# A nanobody against a gammaproteobacterial glutaredoxin

The surface this nanobody covers surrounds the paired cysteines of a glutaredoxin from Gammaproteobacteria. It combines exposed phenylalanines and a methionine with polar loops whose backbone is available for hydrogen bonding.

Target sequence: MKQYELFYFPSCPFCQFVLNELPAIDKQVSLKNIMDNFDYRNELMAGGGKTQVPCLKIINDDKTQWLYESQDIVDFLKAE

Starting nanobody: EVQLVESGGGLVQPGGSLRLSCAASGFTGIFDEMAWFRQAPGKEREFVAESYRGGPIYYGASVVGRFTMSRDDSKNTVYLQMNSLRAEDTAVYYCAAGVVRGGSVGLDYWGQGTLVTVSS

The predicted pose of the binder on its target:
Amino acid sequence: MKQYELFYFPSCPFCQFVLNELPAIDKQVSLKNIMDNFDYRNELMAGGGKTQVPCLKIINDDKTQWLYESQDIVDFLKAE
Amino acid sequence: EVQLVESGGGLVQPGGSLRLSCAASGFTGIFDEMAWFRQAPGKEREFVAESYRGGPIYYGASVVGRFTMSRDDSKNTVYLQMNSLRAEDTAVYYCAAGVVRGGSVGLDYWGQGTLVTVSS
Repeated sequence: MKQYELFYFPSCPFCQFVLNELPAIDKQVSLKNIMDNFDYRNELMAGGGKTQVPCLKIINDDKTQWLYESQDIVDFLKAE
Repeated sequence: EVQLVESGGGLVQPGGSLRLSCAASGFTGIFDEMAWFRQAPGKEREFVAESYRGGPIYYGASVVGRFTMSRDDSKNTVYLQMNSLRAEDTAVYYCAAGVVRGGSVGLDYWGQGTLVTVSS
């Protein structure tokens, strides 16, 4: 039931760390490039409270969580 | 305290060139992320170019092959060389920058913009 959305931009090395781990993680993670679409940047700020990347948006039923920090994101996804 | 100031905008004919600069003040470190965006009247802000310190440069599809971004990290300055300018390049050009915070980075600082007008 959970949905995962990763906010990122390509040059970010912390984002690349998360992206490089995704193939070993058995989860579907949608990608939102905040450079390509400024609405993604606005969504990130409004929900997460800062425009830092990477950030994982976790949608569980009607609840939304925002998880920052590349290592924390990978650890979270692996434990799911 | 941190200010980004763009310069080099102006009026140019189609096919011409301009070089934009963005200089920082009030910041003693080196920016990790630097970027250019632009906004034409009545349009949403559009990605132009970005680069993480020491990494490759990424460009928006509408400018790739015509614009070249470069950084001088010793001066916290970023440049945008704009060649083969077209009417649709008319916009206010914004510089943006950010620093690493923990395991993340963003664009926290924005300049006030410099106007580029491409017209006969």

Residues are numbered sequentially along each chain, without an antibody numbering scheme. Nothing here is measured in a laboratory: structures and outcomes alike are computed predictions.

In the starting model, the binder's CDR3 runs past target F14, Q52, V53, E69 and S70. CDR1 and CDR2 meet the target segment from F9 to P13, while the framework covers target M35, F38 and R41. Each design mutates the running best, initially this nanobody.

## Y52R

Binder Y52, in CDR2, rests against target S11 and P13. The Y52R substitution sharply reduces predicted affinity. Arginine reaches only P13, and binder Y58 loses touch with target P10. A flexible, charged chain is probably a poor replacement for a flat ring against proline.

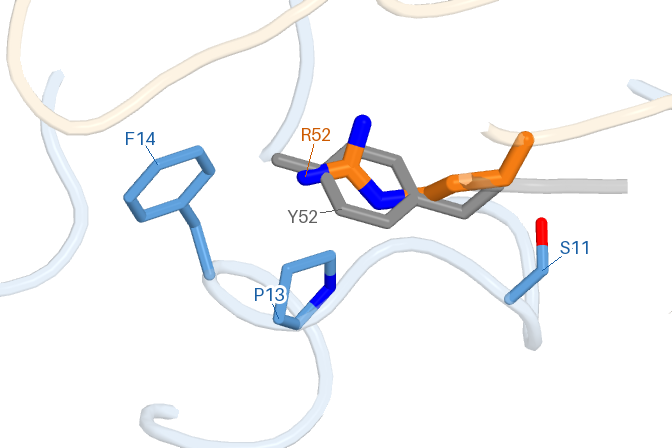
Y52R near target S11, P13 and F14, with the old side chain gray, the new one orange and target residues blue. Dashes in these pictures mark polar contacts in a single prediction; the discussion ignores those that don't recur across predictions.

## Y52R and V100S

The same mutation beside target S11 and P13 is paired with one at CDR3 V100, which contacts target F14. This binder should bind far less avidly than the running best. Both new side chains keep the old partners, and binder V105 gains F14, so the contacts do not explain the loss. Y52R could account for it alone.

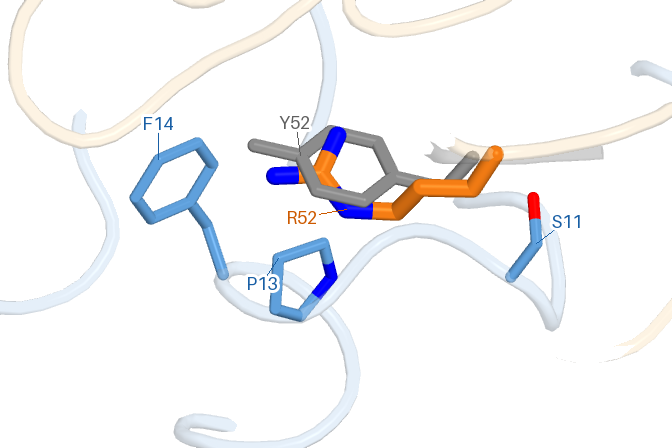
Y52R with target S11, P13 and F14.

## E33W

Binder E33, in CDR1, lies against target F9 and hydrogen-bonds to S11. Versus the running best, the E33W variant is probably the stronger binder. Tryptophan gives up that bond but spans target F9 and M35, and binder R101 and S104 settle against target Q52. The broad indole likely suits this nonpolar patch better than a carboxylate. E33W is carried forward.

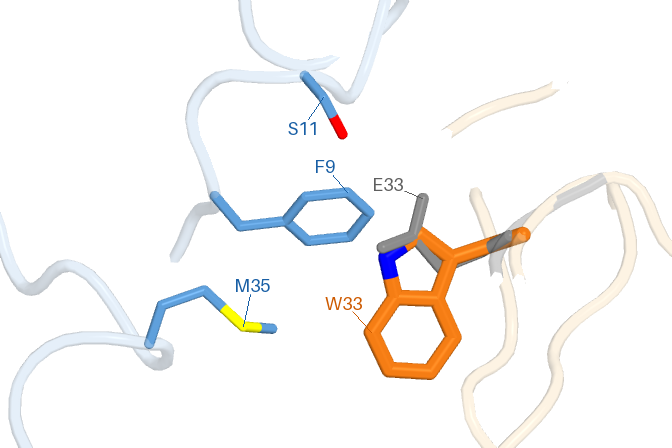
E33W with target F9, S11 and M35.

## R101K and S104P

Both CDR3 residues touch target Q52, and S104 also hydrogen-bonds to the backbone of target E69. All told, the R101K/S104P variant is predicted to bind much more weakly. The model cannot place it reliably on the target. Proline removes a hydroxyl and constrains the loop, a plausible cause, although the lysine may contribute.

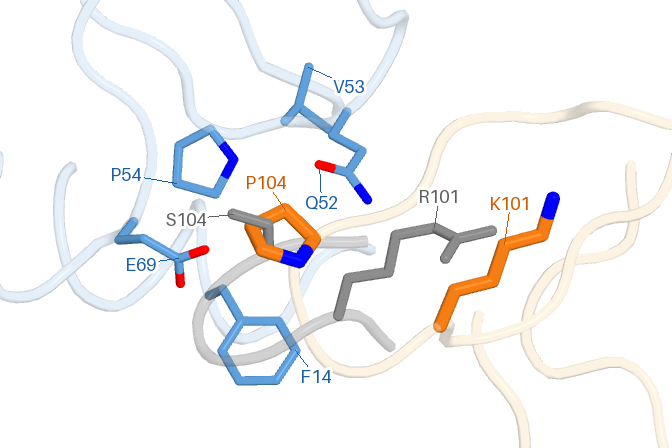
S104P and R101K with target F14, Q52, V53, P54 and E69.

## S104F

Here binder S104, lying against target Q52 and bonded to the E69 backbone, changes alone. S104F tends to worsen modelled binding greatly. Phenylalanine contacts both residues but cannot form the side-chain hydrogen bond, and binder R101 leaves Q52. This polar niche seems to favor a small hydroxyl over nonpolar bulk.

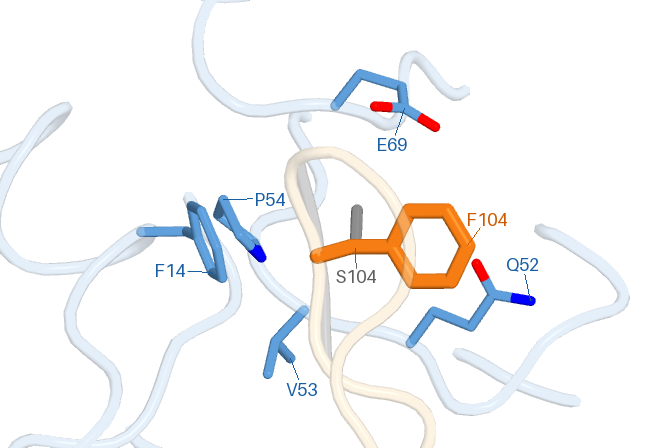
S104F with target F14, Q52, V53, P54 and E69.

## G103L and D108E

In CDR3, G103 hydrogen-bonds through its backbone to target E69 and S70, and D108 bonds to target T51. Compared with the running best, G103L with D108E produces tighter predicted binding. Leucine preserves the backbone bonds and adds packing against target F14, E69 and Q71, whereas E108 only grazes T51. Filling the space beside F14 is the likelier benefit, though neither mutation is tested alone. Both are kept.

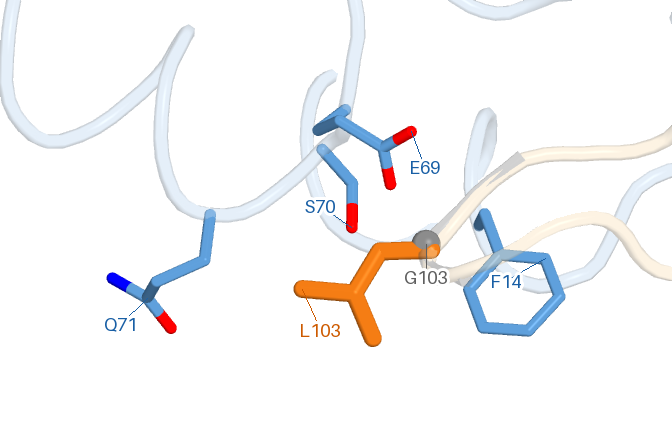
G103L with target F14, E69, S70 and Q71.

## E50T

Binder E50, in CDR2, hydrogen-bonds to target S11 and lies along F9 and M35. The E50T substitution greatly lowers predicted affinity. Threonine barely reaches S11 or M35. It carries a hydroxyl but is apparently too short to make the bond.

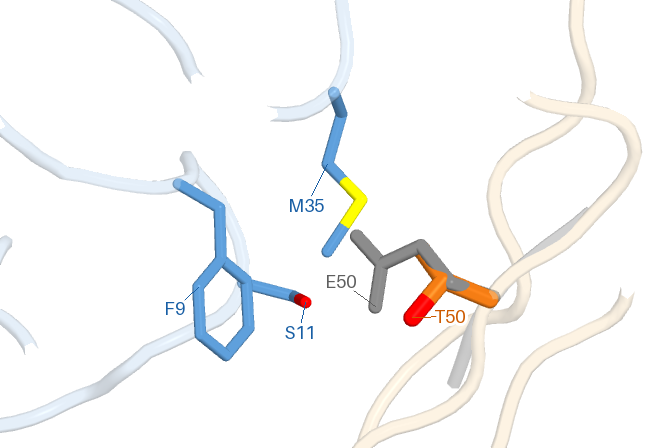
E50T with target F9, S11 and M35.

## S51Y and Y58H

In CDR2, S51 only brushes target S11, while Y58 packs against it. The binder with S51Y and Y58H should bind more avidly than the running best. H58 now hydrogen-bonds to S11, and Y51 makes no lasting target contact. The imidazole may be a better partner for the serine, but an indirect effect of Y51 on the loop is also possible. Both mutations are carried forward.

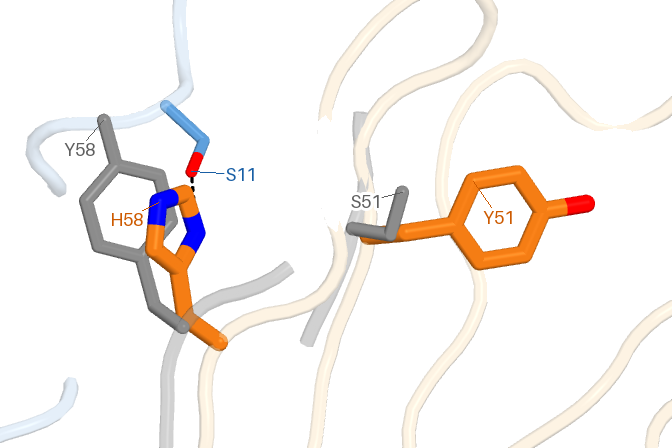
Y58H and S51Y with target S11.

## W33H and L107M

Binder W33 covers target F9 and M35. CDR3 L107 also touches F9, and its backbone bonds to target R41 and T51. Versus the running best, the W33H/L107M variant is probably the weaker binder. Histidine retains both partners, but methionine trades F9 for M35, the R41 bond disappears, and binder H58 loses its bond to target S11. Either mutation could loosen the fit around F9.

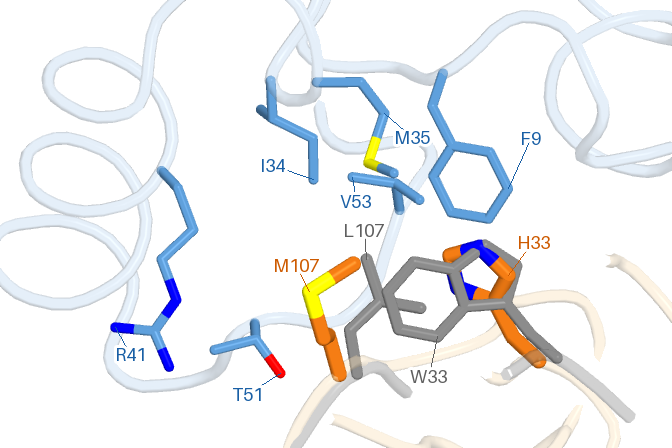
L107M and W33H with target F9, I34, M35, R41, T51 and V53.

## Y52W and S104L

Binder Y52 sits on target S11 and P13, and S104 packs and hydrogen-bonds with target Q52. All told, the Y52W/S104L variant is expected to bind far more weakly. The nanobody shifts position, leaving W52 on target F9 and L104 without a steady partner. The leucine result fits a need for a small polar residue at 104, but tryptophan could also drive the shift.

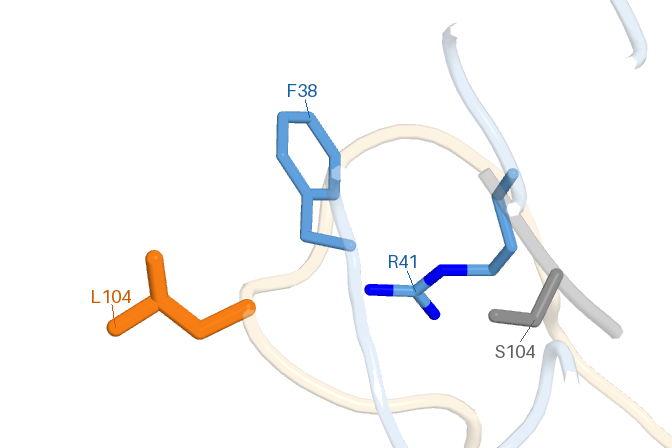
S104L with target F38 and R41, the old binder laid onto the new pose.

## Y52H and L107Y

These mutations replace the binder's tyrosine on target S11 and P13 and its leucine on F9, whose backbone bonds to R41 and T51. Together, Y52H and L107Y tend to worsen computed binding severely. No dependable arrangement of the complex emerges, so contacts cannot show which mutation is responsible.

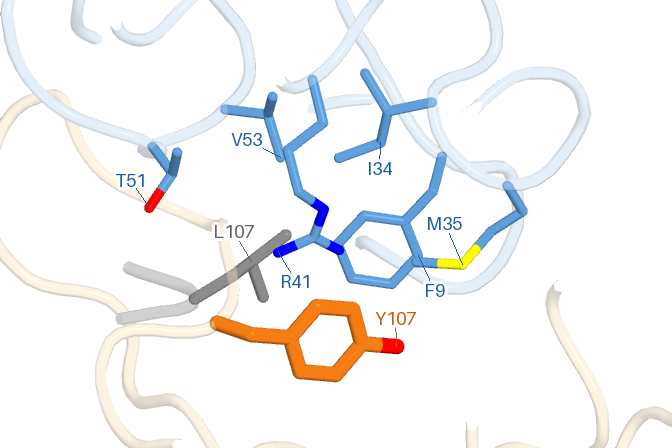
L107Y with target F9, I34, M35, R41, T51 and V53, the variant laid onto the earlier design's pose.

## W33E

Binder W33, spanning target F9 and M35, reverts to the original glutamate. Compared with the running best, W33E produces looser predicted binding. Glutamate touches only F9 and does not recover its earlier bond to target S11, while binder H58 loses its own. The reversal supports a benefit from tryptophan in this background too.

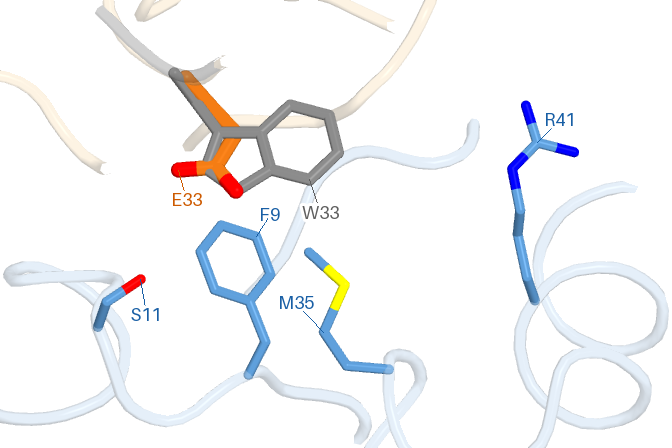
W33E with target F9, S11, M35 and R41.

## W33Y

Tyrosine offers a smaller aromatic ring where binder W33 meets target F9 and M35. The W33Y substitution markedly reduces predicted affinity. Both contacts persist, but binder F47 leaves target M35, and Y52 and H58 lose their contacts with target S11. Aromatic character alone is apparently insufficient, and the indole's particular shape may help seat its neighbors. The contacts do not clearly explain why tyrosine fares worse than glutamate.

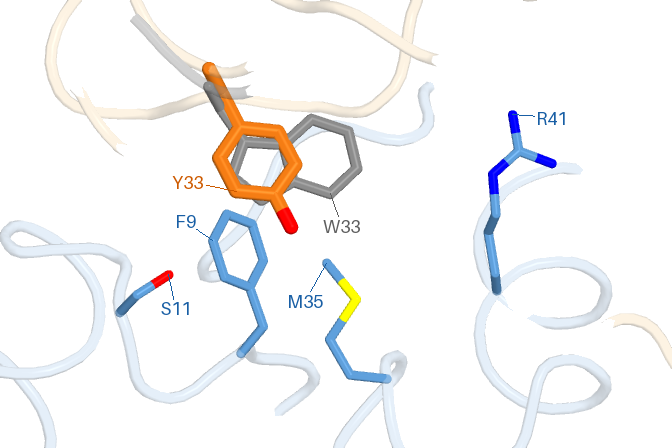
W33Y with target F9, S11, M35 and R41.

## Y52F and L107V

Binder Y52, on target S11 and P13, loses its hydroxyl, and L107, on target F9 with backbone bonds to R41 and T51, is shortened. This binder should bind much less avidly than the running best. Phenylalanine keeps the tyrosine's partners, but valine holds only T51, and binder W110 parts from target R41. Lost packing around 107 is a plausible cause, though the hydroxyl may matter too.

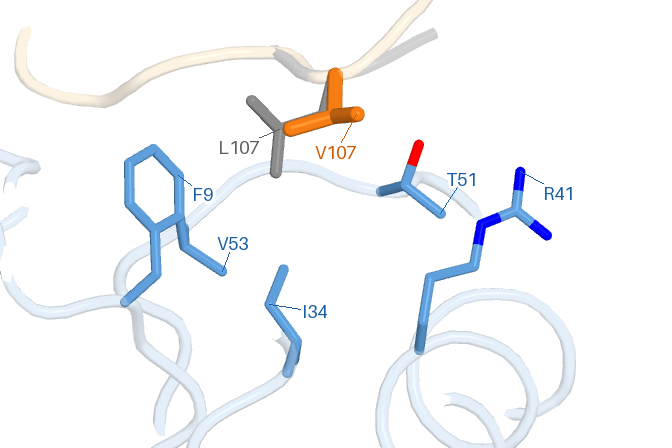
L107V with target F9, I34, R41, T51 and V53.

## W33F and V105S

Binder W33 covers target F9 and M35. CDR3 V105 nestles among target F9, C12 and F14, pairing its backbone with V53. Versus the running best, the W33F/V105S variant is probably a far weaker binder. Its placement on the target is uncertain. Serine would put a polar group in a nonpolar hollow, but replacing W33 is costly elsewhere and may suffice.

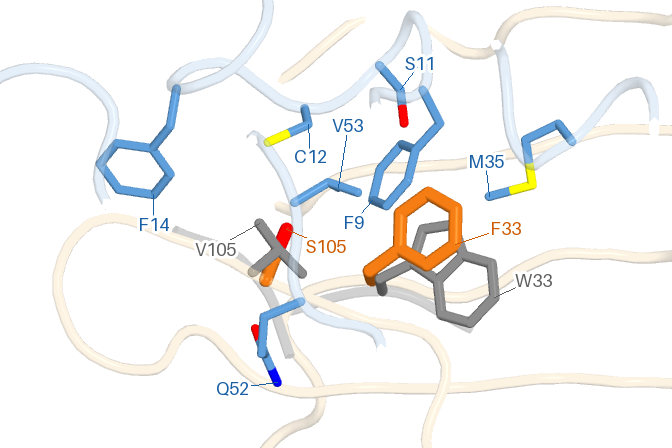
V105S and W33F with target F9, S11, C12, F14, M35, Q52 and V53.

## Y52V and G102S

Binder Y52 contacts target S11 and P13, while CDR3 G102 just skims target F14 and E69. All told, the Y52V/G102S variant is modelled to bind much more weakly. Serine gains a hydrogen bond to E69, and valine touches F9 and S11 but misses P13. Removing the tyrosine is a likely cause, although glycine's flexibility may also matter.

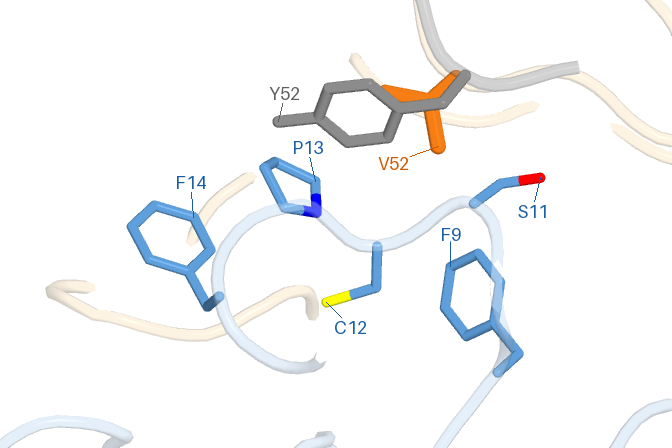
Y52V with target F9, S11, C12, P13 and F14.

## W33L and E50Y

Binder W33 lies over target F9 and M35, and E50 hydrogen-bonds to target S11. The W33L/E50Y pair tends to worsen predicted binding. Leucine keeps both contacts, and tyrosine maintains the S11 bond while packing on F9, S11 and M35. However, binder V105 leaves target F14, and L103 loses a bond to target S70. The repacking may disturb CDR3, and neither mutation's share can be separated.

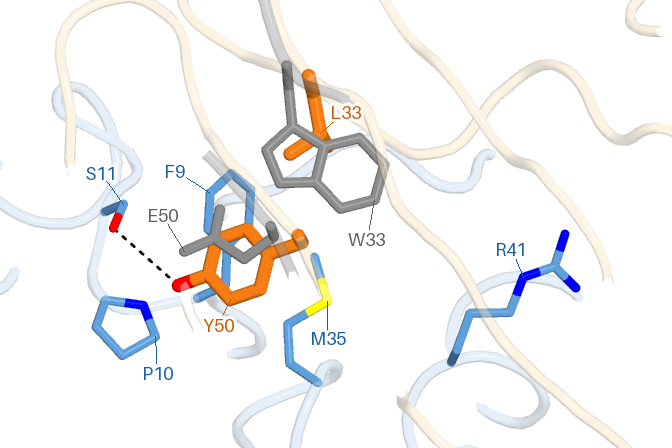
E50Y and W33L with target F9, P10, S11, M35 and R41.

## E50G and L103P

Binder E50 bonds to target S11, while L103 packs against target F14, E69 and Q71 and makes backbone bonds to E69 and S70. Compared with the running best, E50G with L103P produces far looser predicted binding. The model finds no convincing binding mode. Glycine cannot reach S11, and proline lacks a backbone NH to donate, so either could be responsible.

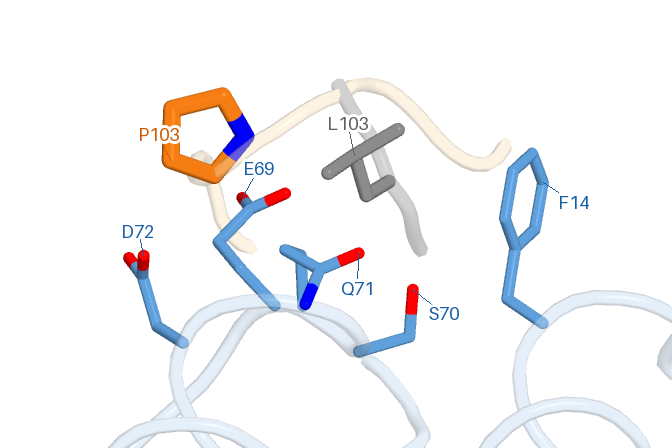
L103P with target F14, E69, S70, Q71 and D72, the variant laid onto the earlier design's pose.

## The resulting complex

The best design overall carries E33W, S51Y, Y58H, G103L and D108E. It is predicted to bind far more strongly than the starting nanobody, with a confidently modelled interface.

Final sequence: EVQLVESGGGLVQPGGSLRLSCAASGFTGIFDWMAWFRQAPGKEREFVAEYYRGGPIHYGASVVGRFTMSRDDSKNTVYLQMNSLRAEDTAVYYCAAGVVRGLSVGLEYWGQGTLVTVSS

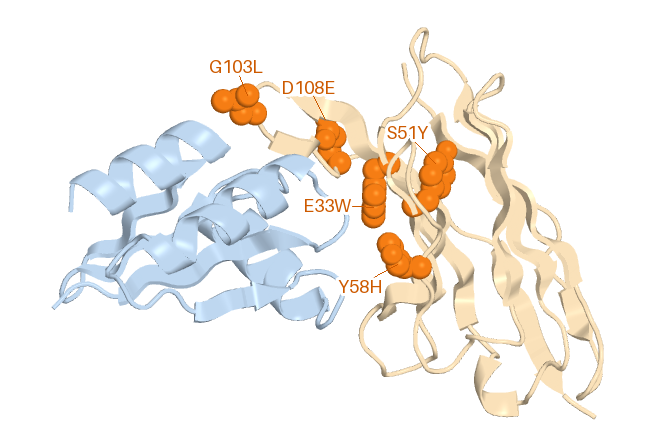
The whole final complex, with the target pale blue, the binder pale orange and side chains that differ from the start as orange spheres.

## What this target wants from a binder

The predictions favor close nonpolar coverage of target F9, F14 and M35. Tryptophan at binder position 33 spans F9 and M35 and outperforms both glutamate and tyrosine. In CDR3, the favored design places L103, V105 and L107 against the phenylalanines while their backbones bond to target E69 and S70, V53, and T51 and R41, respectively. The evidence for these three side chains comes from paired mutations and is less direct.

Around target S11, the models favor hydrogen-bonding groups with enough reach, such as binder E50 and H58, with Y52 lying against P13. Every design that replaces Y52 fares much worse, although only arginine is tested alone. Beside target Q52, binder position 104 appears to need a small polar residue such as serine.

Binder framework residues F37, R45, F47 and W110 cover target M35, F38 and R41, and binder E44 remains near the like-charged target D39. None of these positions is varied, so their preferences are unknown.

The predictions argue against shortening binder E50, replacing W33 or Y52, and putting nonpolar bulk at 104. More tentatively, they discourage proline at 103 or 104 and a polar residue at 105.